# Mutating an antibody Fv against a helix-turn-helix protein

The target is a DNA-binding helix-turn-helix protein from Anaerofustis stercorihominis.

Target sequence: MDINLKNIGNRLKEIRKRERYTQENVAEFADISTSHYSHIENGTTKPSLNTLIRIVNVLNVSMDEVLDIELNKKSLYITLEEIDKIFRNCNMKQRNLLINNMIYLQNNKFPECIIEEIQNSRKPKWHNR

Starting Fv, numbered sequentially along its heavy (H:) and light (L:) chains: VH: QVQLVQSGAEVKKPGSSVKVSCEASGVLFKKLSFSWVRQAPGQGLEWMGGIILRYGTTNYAQKFQGRVTITADGLTSTVYMELSRLRSEDTAVYFCARAPPQRNPAGSRFTIWGQGTMVTVSA VL: DIQMTQSPSSLSASVGDRVTITCRASQSISIYLNWYQQKPGKAPSLLIFSASSLRSGVPSRFSGSGSGTDFTLTISSLQPEDFATYYCQQTNSYPFTFGQGTKVEIK

In silico complex, binder last:
């Protein structure tokens, strides 16, 4: 009774829609039935740990983002590890762009002018010499 | 419901190039990852390379580096593999395979495969 | 590159037999090992991913185990449709190398 399955299901639904997946897409990618995924998303079925891990990997998010309100404490070290993995494949120009955007977003509520710079740099090349 | 349909068999001369297509049905093409795997007659499977469409990144096995190019066309939902400077040893069936979206390539699995394309290299 | 070595290269078995195929990696691949089945003239079919996770729709007689460098595919009671060639594949790091294959034949 300590876990609110409806909160978890709603978070999964929000993230799924942000990624523009259908329930069928997520179910296929996570190797579970669409019915099973639908019940998890609606909060009527408790997913196993393995099933939940597969779903969050498909959605490309951390477990902290899904569990959100259900966690007393979120791990900063997991977030830093993810940032480090991204930066390992970046040249100096790519890294500086990412850092500047992180700082700007930290300091501001996403104003439209900051989005303009990101949109104008549409597909940064990973790994250039 | 998702299928991978590859182009037909090809016969090529040594020194030429081949470009095999792999058309993916369905939506979400740009979020997917694809690999090319070949199999010489009577032999095992050999991973050649892959493309992660979400990030536009490619990776190739060292054996094929400089000879293989994997590209994609989002308008036609088609992935291509081009192999240049063909040799008789390149005679094989070439498969495309698709993996579910994943943040990290570690733990990729190939759940959907094309039917294979026979490429024969002979003088 | 991580080399994947399967044992045996081939085996003969009867319907109902327990079959065990091993796969060894040249360095640790954690749990990132897949098993595929291939029948002549067909594309490979995924059986098991992440060492021990059974793909949806694959019969429960198939099981996988292992981590690190040593992995095992087990078929608890061989059926007529299981006569095929089996491949392991690591996906810990590029290039995603395959084992050389194990052909399972009728005795």
């Amino acid at each position: 009774m300590d876990i609110n399955l409806k909160n978890i299901g709603n978070r999964l639904k929000e993230i799924r829609k942000r990624e523009r997946y259908t329930q069928e897409n997520v179910a296929e990618f996570a190797d579970i039935s669409t019915s099973h995924y639908s019940h998890i998303e609606n909060g009527t079925t408790k997913p196993s740990l393995n099933t939940l891990i597969r779903i969050v990997n498909v959605l490309n998010v951390s477990m902290d983002e899904v569990l959100d309100i259900e966690l007393n404490k979120k791990s900063l070290y997991i977030t830093l590890e993810e940032i480090d993995k991204i930066f390992r494949n970046c040249n100096m120009k790519q890294r500086n762009l990412l850092i500047n955007n992180m700082i700007y977003l930290q300091n501001n509520k996403f104003p439209e002018c900051i989005i303009e710079e990101i949109q104008n740099s549409r597909k940064p090349k990973w790994h250039n010499r | 419901q998702v299928q991978l349909v590859q182009s037909g068999a090809e016969v090529k001369k040594p020194g030429s190039s081949v470009k095999v297509s792999c058309e993916a049905s369905g939506v979400l093409f740009k979020k997917l990852s694809f690999s090319w795997v070949r199999q010489a007659p009577g032999q095992g499977l050999e991973w050649m390379g892959g493309i992660i469409l979400r990030y536009g990144t490619t990776n190739y096995a060292q054996k094929f580096q400089g000879r293989v190019t994997i590209t994609a066309d989002g308008l036609t939902s088609t992935v291509y593999m081009e192999l240049s400077r063909l040799r008789s040893e390149d005679t094989a069936v070439y498969f495309c395979a698709r993996a579910p979206p994943q943040r990290n390539p570690a733990g990729s699995r190939f759940t959907i495969w094309g039917q294979g394309t026979m490429v024969t290299v002979s003088a | 590159d991580i080399q994947m070595t399967q044992s045996p290269s081939s085996l003969s078995a009867s319907v109902g037999d327990r079959v065990t195929i091993t796969c060894r990696a040249s360095q640790s691949i954690s749990i990132y090992l897949n098993w595929y089945q291939q029948k002549p003239g067909k594309a490979p079919s995924l059986l098991i991913f992440s060492a021990s996770s059974l793909r949806s729709g694959v019969p429960s007689r198939f099981s996988g185990s292992g981590s690190g460098t040593d992995f095992t595919l087990t078929i608890s009671s061989l059926q007529p449709e299981d006569f095929a060639t089996y491949y392991c594949q690591q996906t810990n790091s590029y290039p995603f190398t395959f084992g050389q294959g194990t052909k399972v034949e009728i005795k």

All structures and effects on binding here are computed, not measured.

## CDR-H1 and the light chain

The prediction for H:K31D puts its effect on binding at about nil. The starting Fv has no reliable pose for comparison. In CDR-H1, the new aspartate hydrogen-bonds to target Y21 but sits near the like charge of target E19, effects that may cancel. The start remains the best design so far.

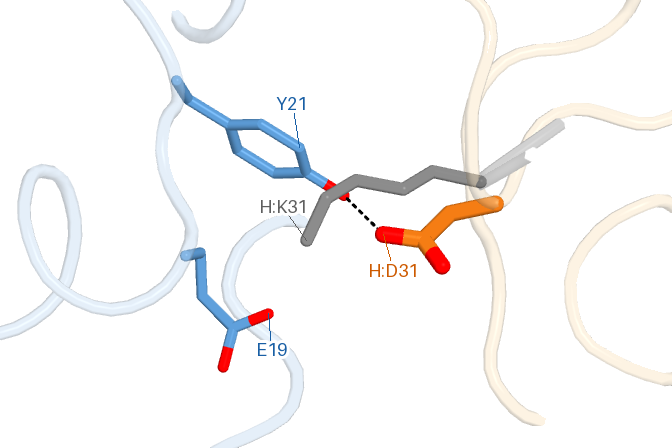
H:K31D beside target E19 and Y21, with the old side chain gray, the new one orange and target residues blue. The close-ups each come from a single predicted structure, whose polar contacts are dashed; the text goes by what most predictions agree on, which may be fewer bonds.

In silico, H:K31W should lower affinity for the target. Neither version docks convincingly, so contacts cannot explain the loss, and lysine stays.

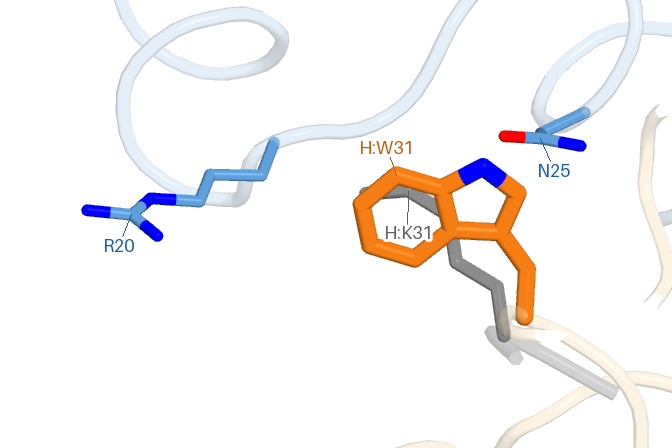
H:K31W near target R20 and N25, with the old binder overlaid on the new pose.

Checked in silico, H:L28S + L:F49L + L:R55N looks like a downgrade. The mutations shrink side chains in CDR-H1, the light framework and CDR-L2, respectively. The pose remains uncertain, the cause is unresolved, and none is kept.

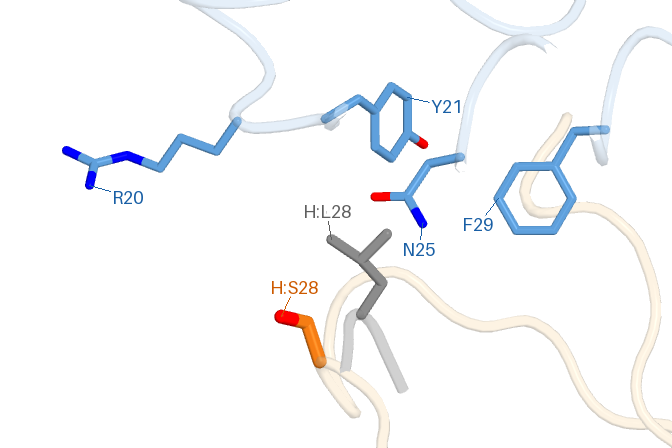
H:L28S near target R20, Y21, N25 and F29.

## The CDR3 loops and their neighbors

Computed against the start, L:F96W comes out positive for binding and is carried forward. The CDR-L3 tryptophan makes no lasting target contact, so its larger ring may act indirectly, perhaps by supporting nearby loops.

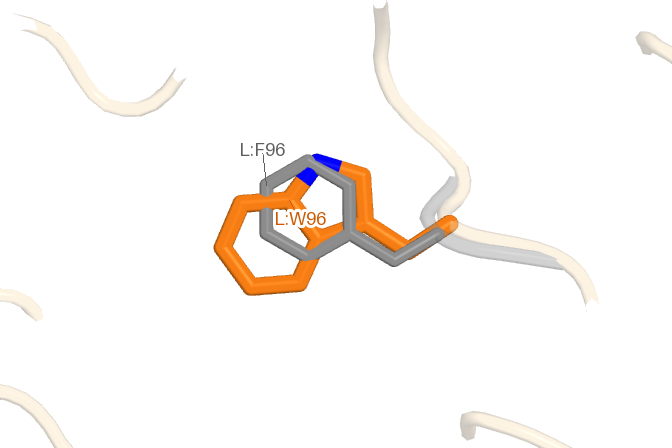
L:F96W, with the old binder overlaid on the new pose and no target residue close enough to draw.

The predicted effect of adding H:G107F + H:S108A + L:S53D is strongly favorable. In CDR-H3, H:F107 rests against target N57, where glycine had no stable contact, while position H:108 stays unengaged. In CDR-L2, a serine that only grazed target R54 becomes an aspartate that forms a salt bridge with it.

The pose also moves, bringing H:R103 against target N57 and giving H:N104 a backbone hydrogen bond to the same residue. Charge pairing and added packing could both contribute, but this design does not separate them. All three mutations are kept.

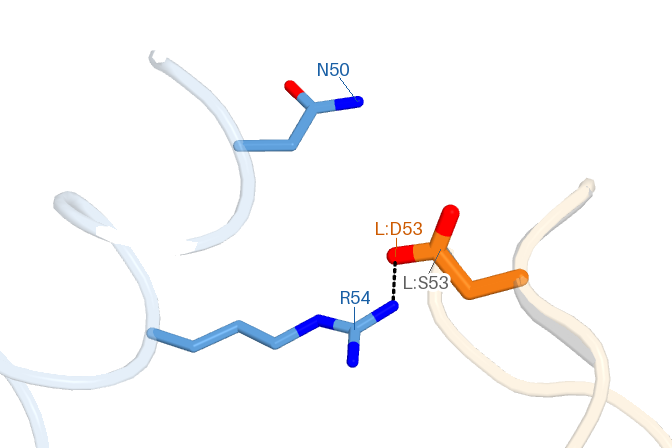
L:S53D near target N50 and R54, with the old binder overlaid on the new pose.

In silico, H:L32F + H:A106R should raise affinity further. In CDR-H1, H:F32 lies against target F29 as leucine did, and an aromatic partner may suit that ring better. In CDR-H3, position H:106 has no persistent target contact before or after. Neither mutation can be credited alone, and both join the best design so far.

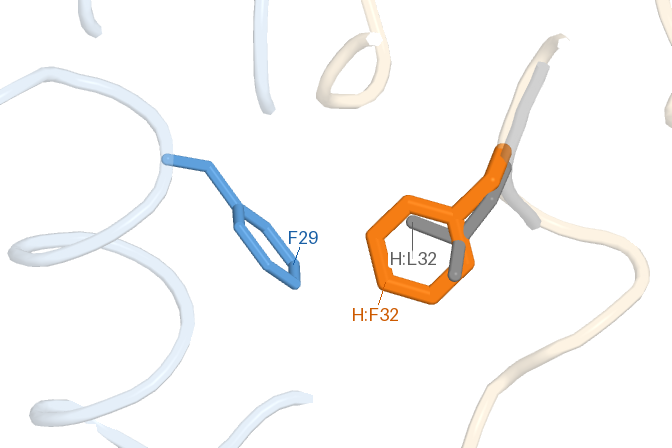
H:L32F beside target F29.

## Around target D31 and F29

Checked in silico, L:F49V + L:S56N looks like a step down. The framework ring of L:F49 lies against target D31 and R54, contacts the smaller valine does not hold. In CDR-L2, L:S56 hydrogen-bonds to target D31 through backbone and side chain, whereas asparagine only skims target D31, I32 and S33. Either loss could matter, and the pair is dropped.

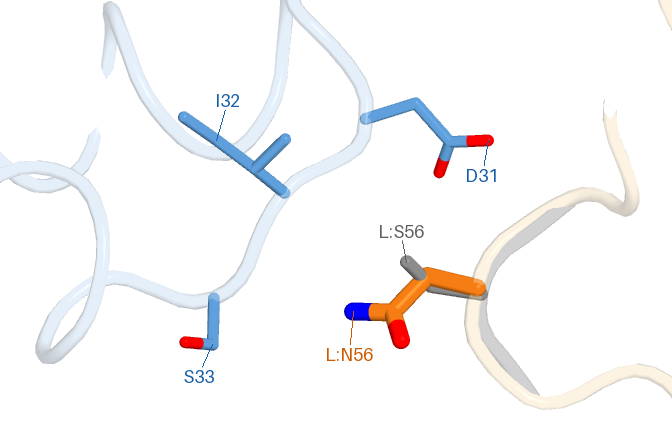
L:S56N near target D31, I32 and S33, with the old binder overlaid on the new pose.

Computed against the best design so far, H:L28I is strongly negative for binding. The CDR-H1 leucine nestles against target Y21, N25 and F29, but with isoleucine no dependable pose emerges. The two are similar in size and hydrophobicity, which suggests that branching next to the backbone disturbs the fit or the loop's shape. Leucine stays.

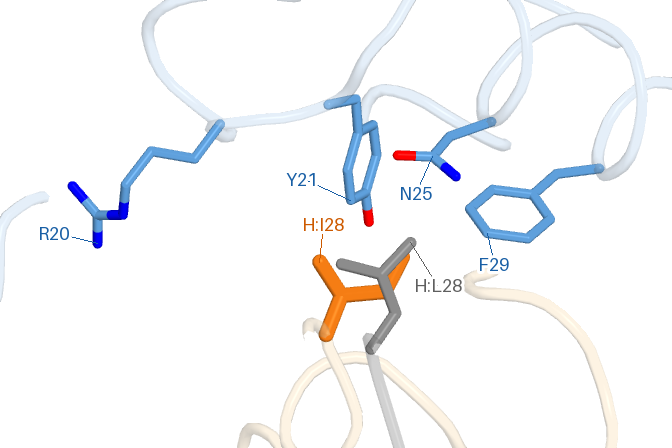
H:L28I near target R20, Y21, N25 and F29.

The prediction for H:K31Y + H:P101M is strongly unfavorable. H:K31 forms a salt bridge with target E19, hydrogen-bonds to its backbone and leans on target Y21, while H:P101 in CDR-H3 meets target F29. The variant cannot be placed reliably and is discarded. Losing either lysine's charge or proline's rigidity could be responsible.

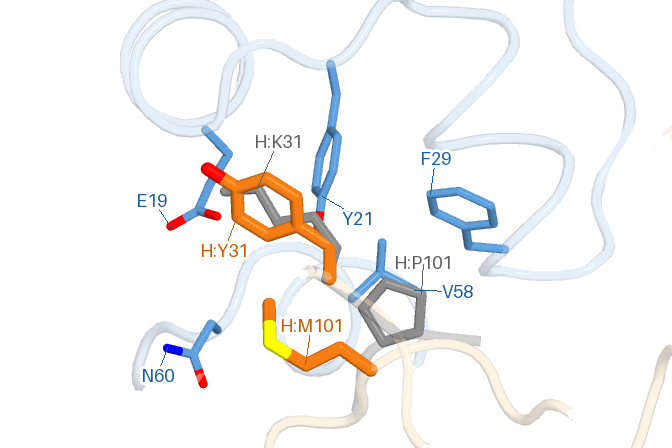
H:K31Y + H:P101M overlaid on the earlier design's pose, near target E19, Y21, F29, V58 and N60.

## CDR-L2 and the heavy-chain loops

In silico, L:D53L should lower affinity. Leucine still touches target R54 but cannot form aspartate's salt bridge. The pose shifts, and L:F49 loses its own contact with that arginine. This single mutation suggests that charge pairing matters here beyond simply filling space, and aspartate is retained.

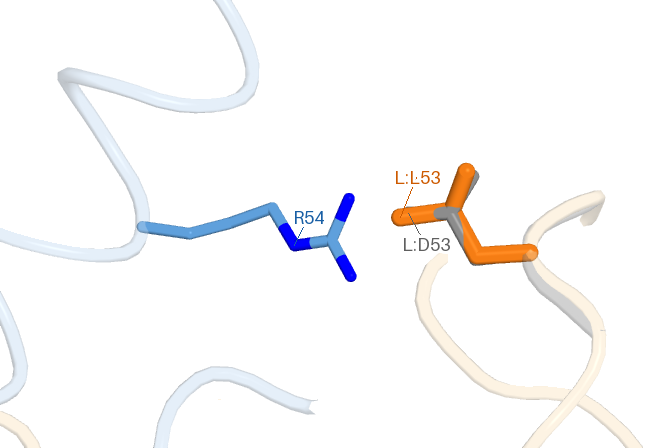
L:D53L beside target R54, with the old binder overlaid on the new pose.

Checked in silico, H:K31Y + H:P100L + H:Q102H looks like a major downgrade. It again removes the lysine paired with target E19. In CDR-H3 it also replaces a proline resting on target F29 and a glutamine lightly touching target F29, N57 and V58. The pose becomes uncertain, with no single mutation identifiable as the cause, and the set is dropped.

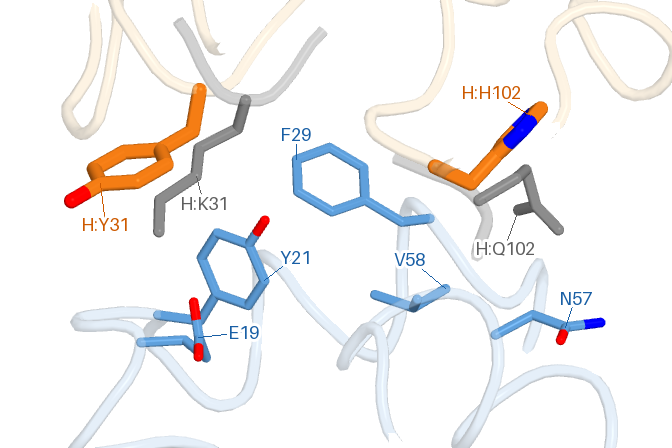
H:K31Y and H:Q102H near target E19, Y21, F29, N57 and V58.

Computed against the best design so far, L:R55E is sharply negative for binding. The CDR-L2 arginine only brushes target D31, but glutamate puts a negative charge close to that aspartate. Repulsion is the likely cost, so even a marginal contact can apparently restrict which charge fits. Arginine stays.

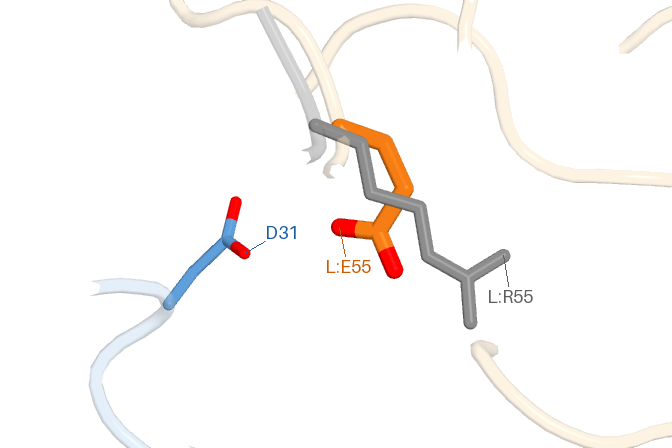
L:R55E beside target D31.

The predicted effect of H:N104Q + H:R109K + L:D53K is very unfavorable. In CDR-H3, H:Q104 loses the backbone hydrogen bond to target N57. H:K109 merely grazes target F29 and D31, where arginine hydrogen-bonded to the backbone of target F29. L:K53 gives up the salt bridge to target R54 and just reaches target N50. A new contact between H:P101 and target Y21 apparently cannot offset these polar losses, and nothing is kept.

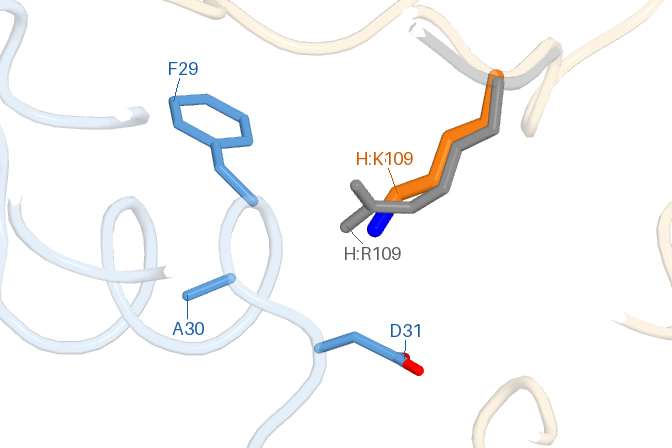
H:R109K near target F29, A30 and D31.

In silico, H:F107Y + L:S56V should weaken binding. H:F107 contacts target I53 and N57 in the best design so far, but the more polar tyrosine keeps only the latter. L:V56 retains the backbone hydrogen bond to target D31 and sits against target D31 and I32, yet lacks serine's bonding hydroxyl. L:R55 also settles against target D31. The added packing seems not to repay the losses, and the pair is set aside.

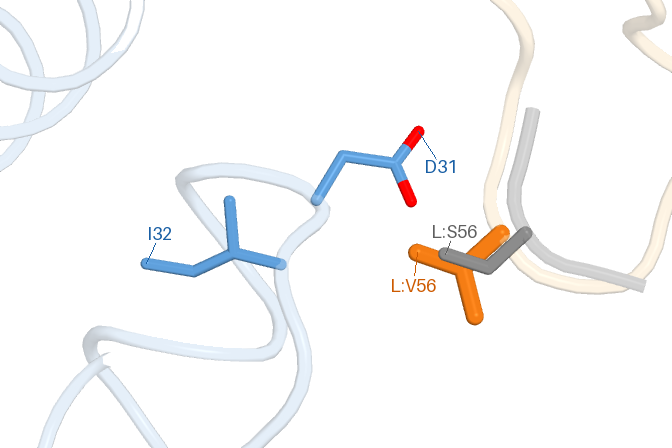
L:S56V near target D31 and I32.

## CDR-H1, CDR-H3 and the light-chain flank

Checked in silico, H:L28A + L:F49W + L:L54I looks like a large step down. Alanine removes most of the side chain that meets target Y21, N25 and F29. Tryptophan enlarges the ring beside target D31 and R54, and isoleucine reshapes a CDR-L2 residue that scarcely reaches target D31. A cavity or crowding could explain why no trustworthy pose remains. All three are dropped.

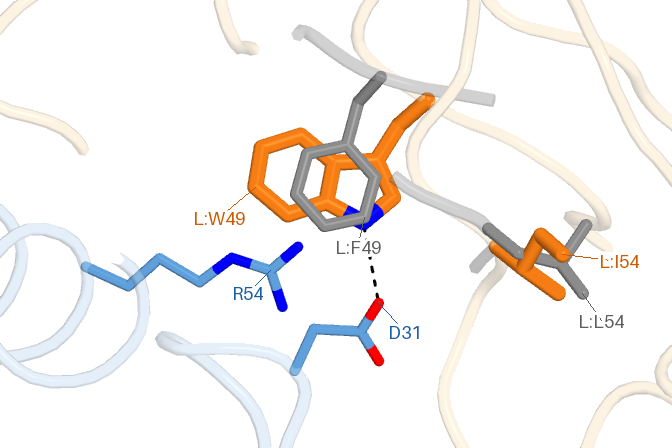
L:F49W and L:L54I near target D31 and R54.

Computed against the best design so far, H:K31Y + H:P100A + L:L54F is strongly negative for binding. It removes the charge facing target E19 and the proline on target F29, and adds bulk near target D31. The variant has no settled pose and is discarded. Every design containing H:K31Y fares much worse, but each also loses a CDR-H3 proline, so the two effects cannot be separated.

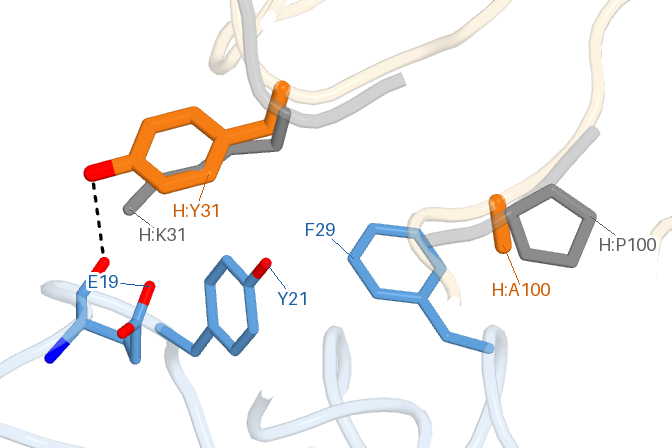
H:K31Y and H:P100A near target E19, Y21 and F29.

The prediction for H:Q102K is strongly unfavorable for binding. Glutamine makes only glancing contact with target F29, N57 and V58, which does little to explain why the variant no longer docks reliably. An added positive charge may be poorly tolerated in this arginine-rich CDR-H3. Glutamine stays.

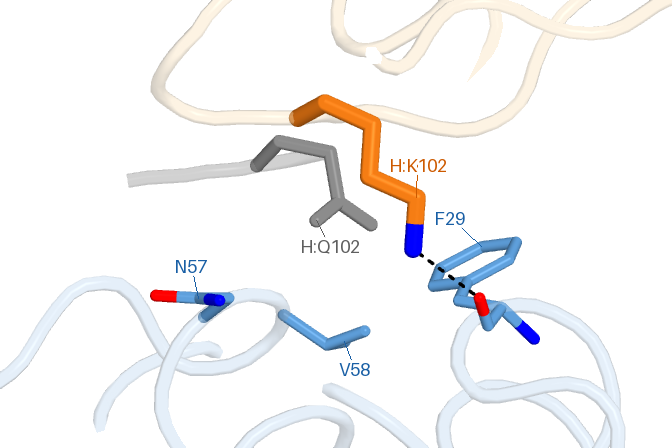
H:Q102K near target F29, N57 and V58.

## The whole interface

The best design overall carries H:L32F + H:A106R + H:G107F + H:S108A + L:S53D + L:F96W. It is predicted to bind far better than the start, and its interface is modelled with confidence.

Final Fv: VH: QVQLVQSGAEVKKPGSSVKVSCEASGVLFKKFSFSWVRQAPGQGLEWMGGIILRYGTTNYAQKFQGRVTITADGLTSTVYMELSRLRSEDTAVYFCARAPPQRNPRFARFTIWGQGTMVTVSA VL: DIQMTQSPSSLSASVGDRVTITCRASQSISIYLNWYQQKPGKAPSLLIFSASDLRSGVPSRFSGSGSGTDFTLTISSLQPEDFATYYCQQTNSYPWTFGQGTKVEIK

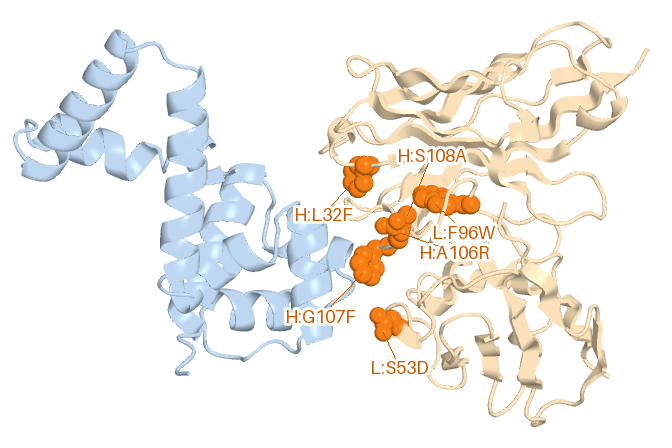
The final complex, with the target pale blue, the binder pale orange and side chains that differ from the start as orange spheres.

The predictions favor a nonpolar cluster around target F29: leucine at H:28, phenylalanine at H:32 and prolines at H:100 and H:101, with H:R109 bonding to that residue's backbone. They also favor phenylalanine at H:107 against target I53 and N57, alongside backbone hydrogen bonds from H:R103 and H:N104 to target N57. Tryptophan at L:96 appears to help indirectly.

Around this cluster, the favored partners are polar and complementary: lysine at H:31 for target E19, aspartate at L:53 for target R54 and serine at L:56 for target D31, with the ring of L:F49 spanning the last two target residues. In CDR-H2, H:R54 also pairs with target E19 and H:Y55 hydrogen-bonds to target N60, though neither binder position is varied.

Single mutations give the clearest predictions of what to avoid: isoleucine at H:28, tryptophan at H:31, lysine at H:102, leucine in place of the acid at L:53, and a negative charge at L:55 beside target D31.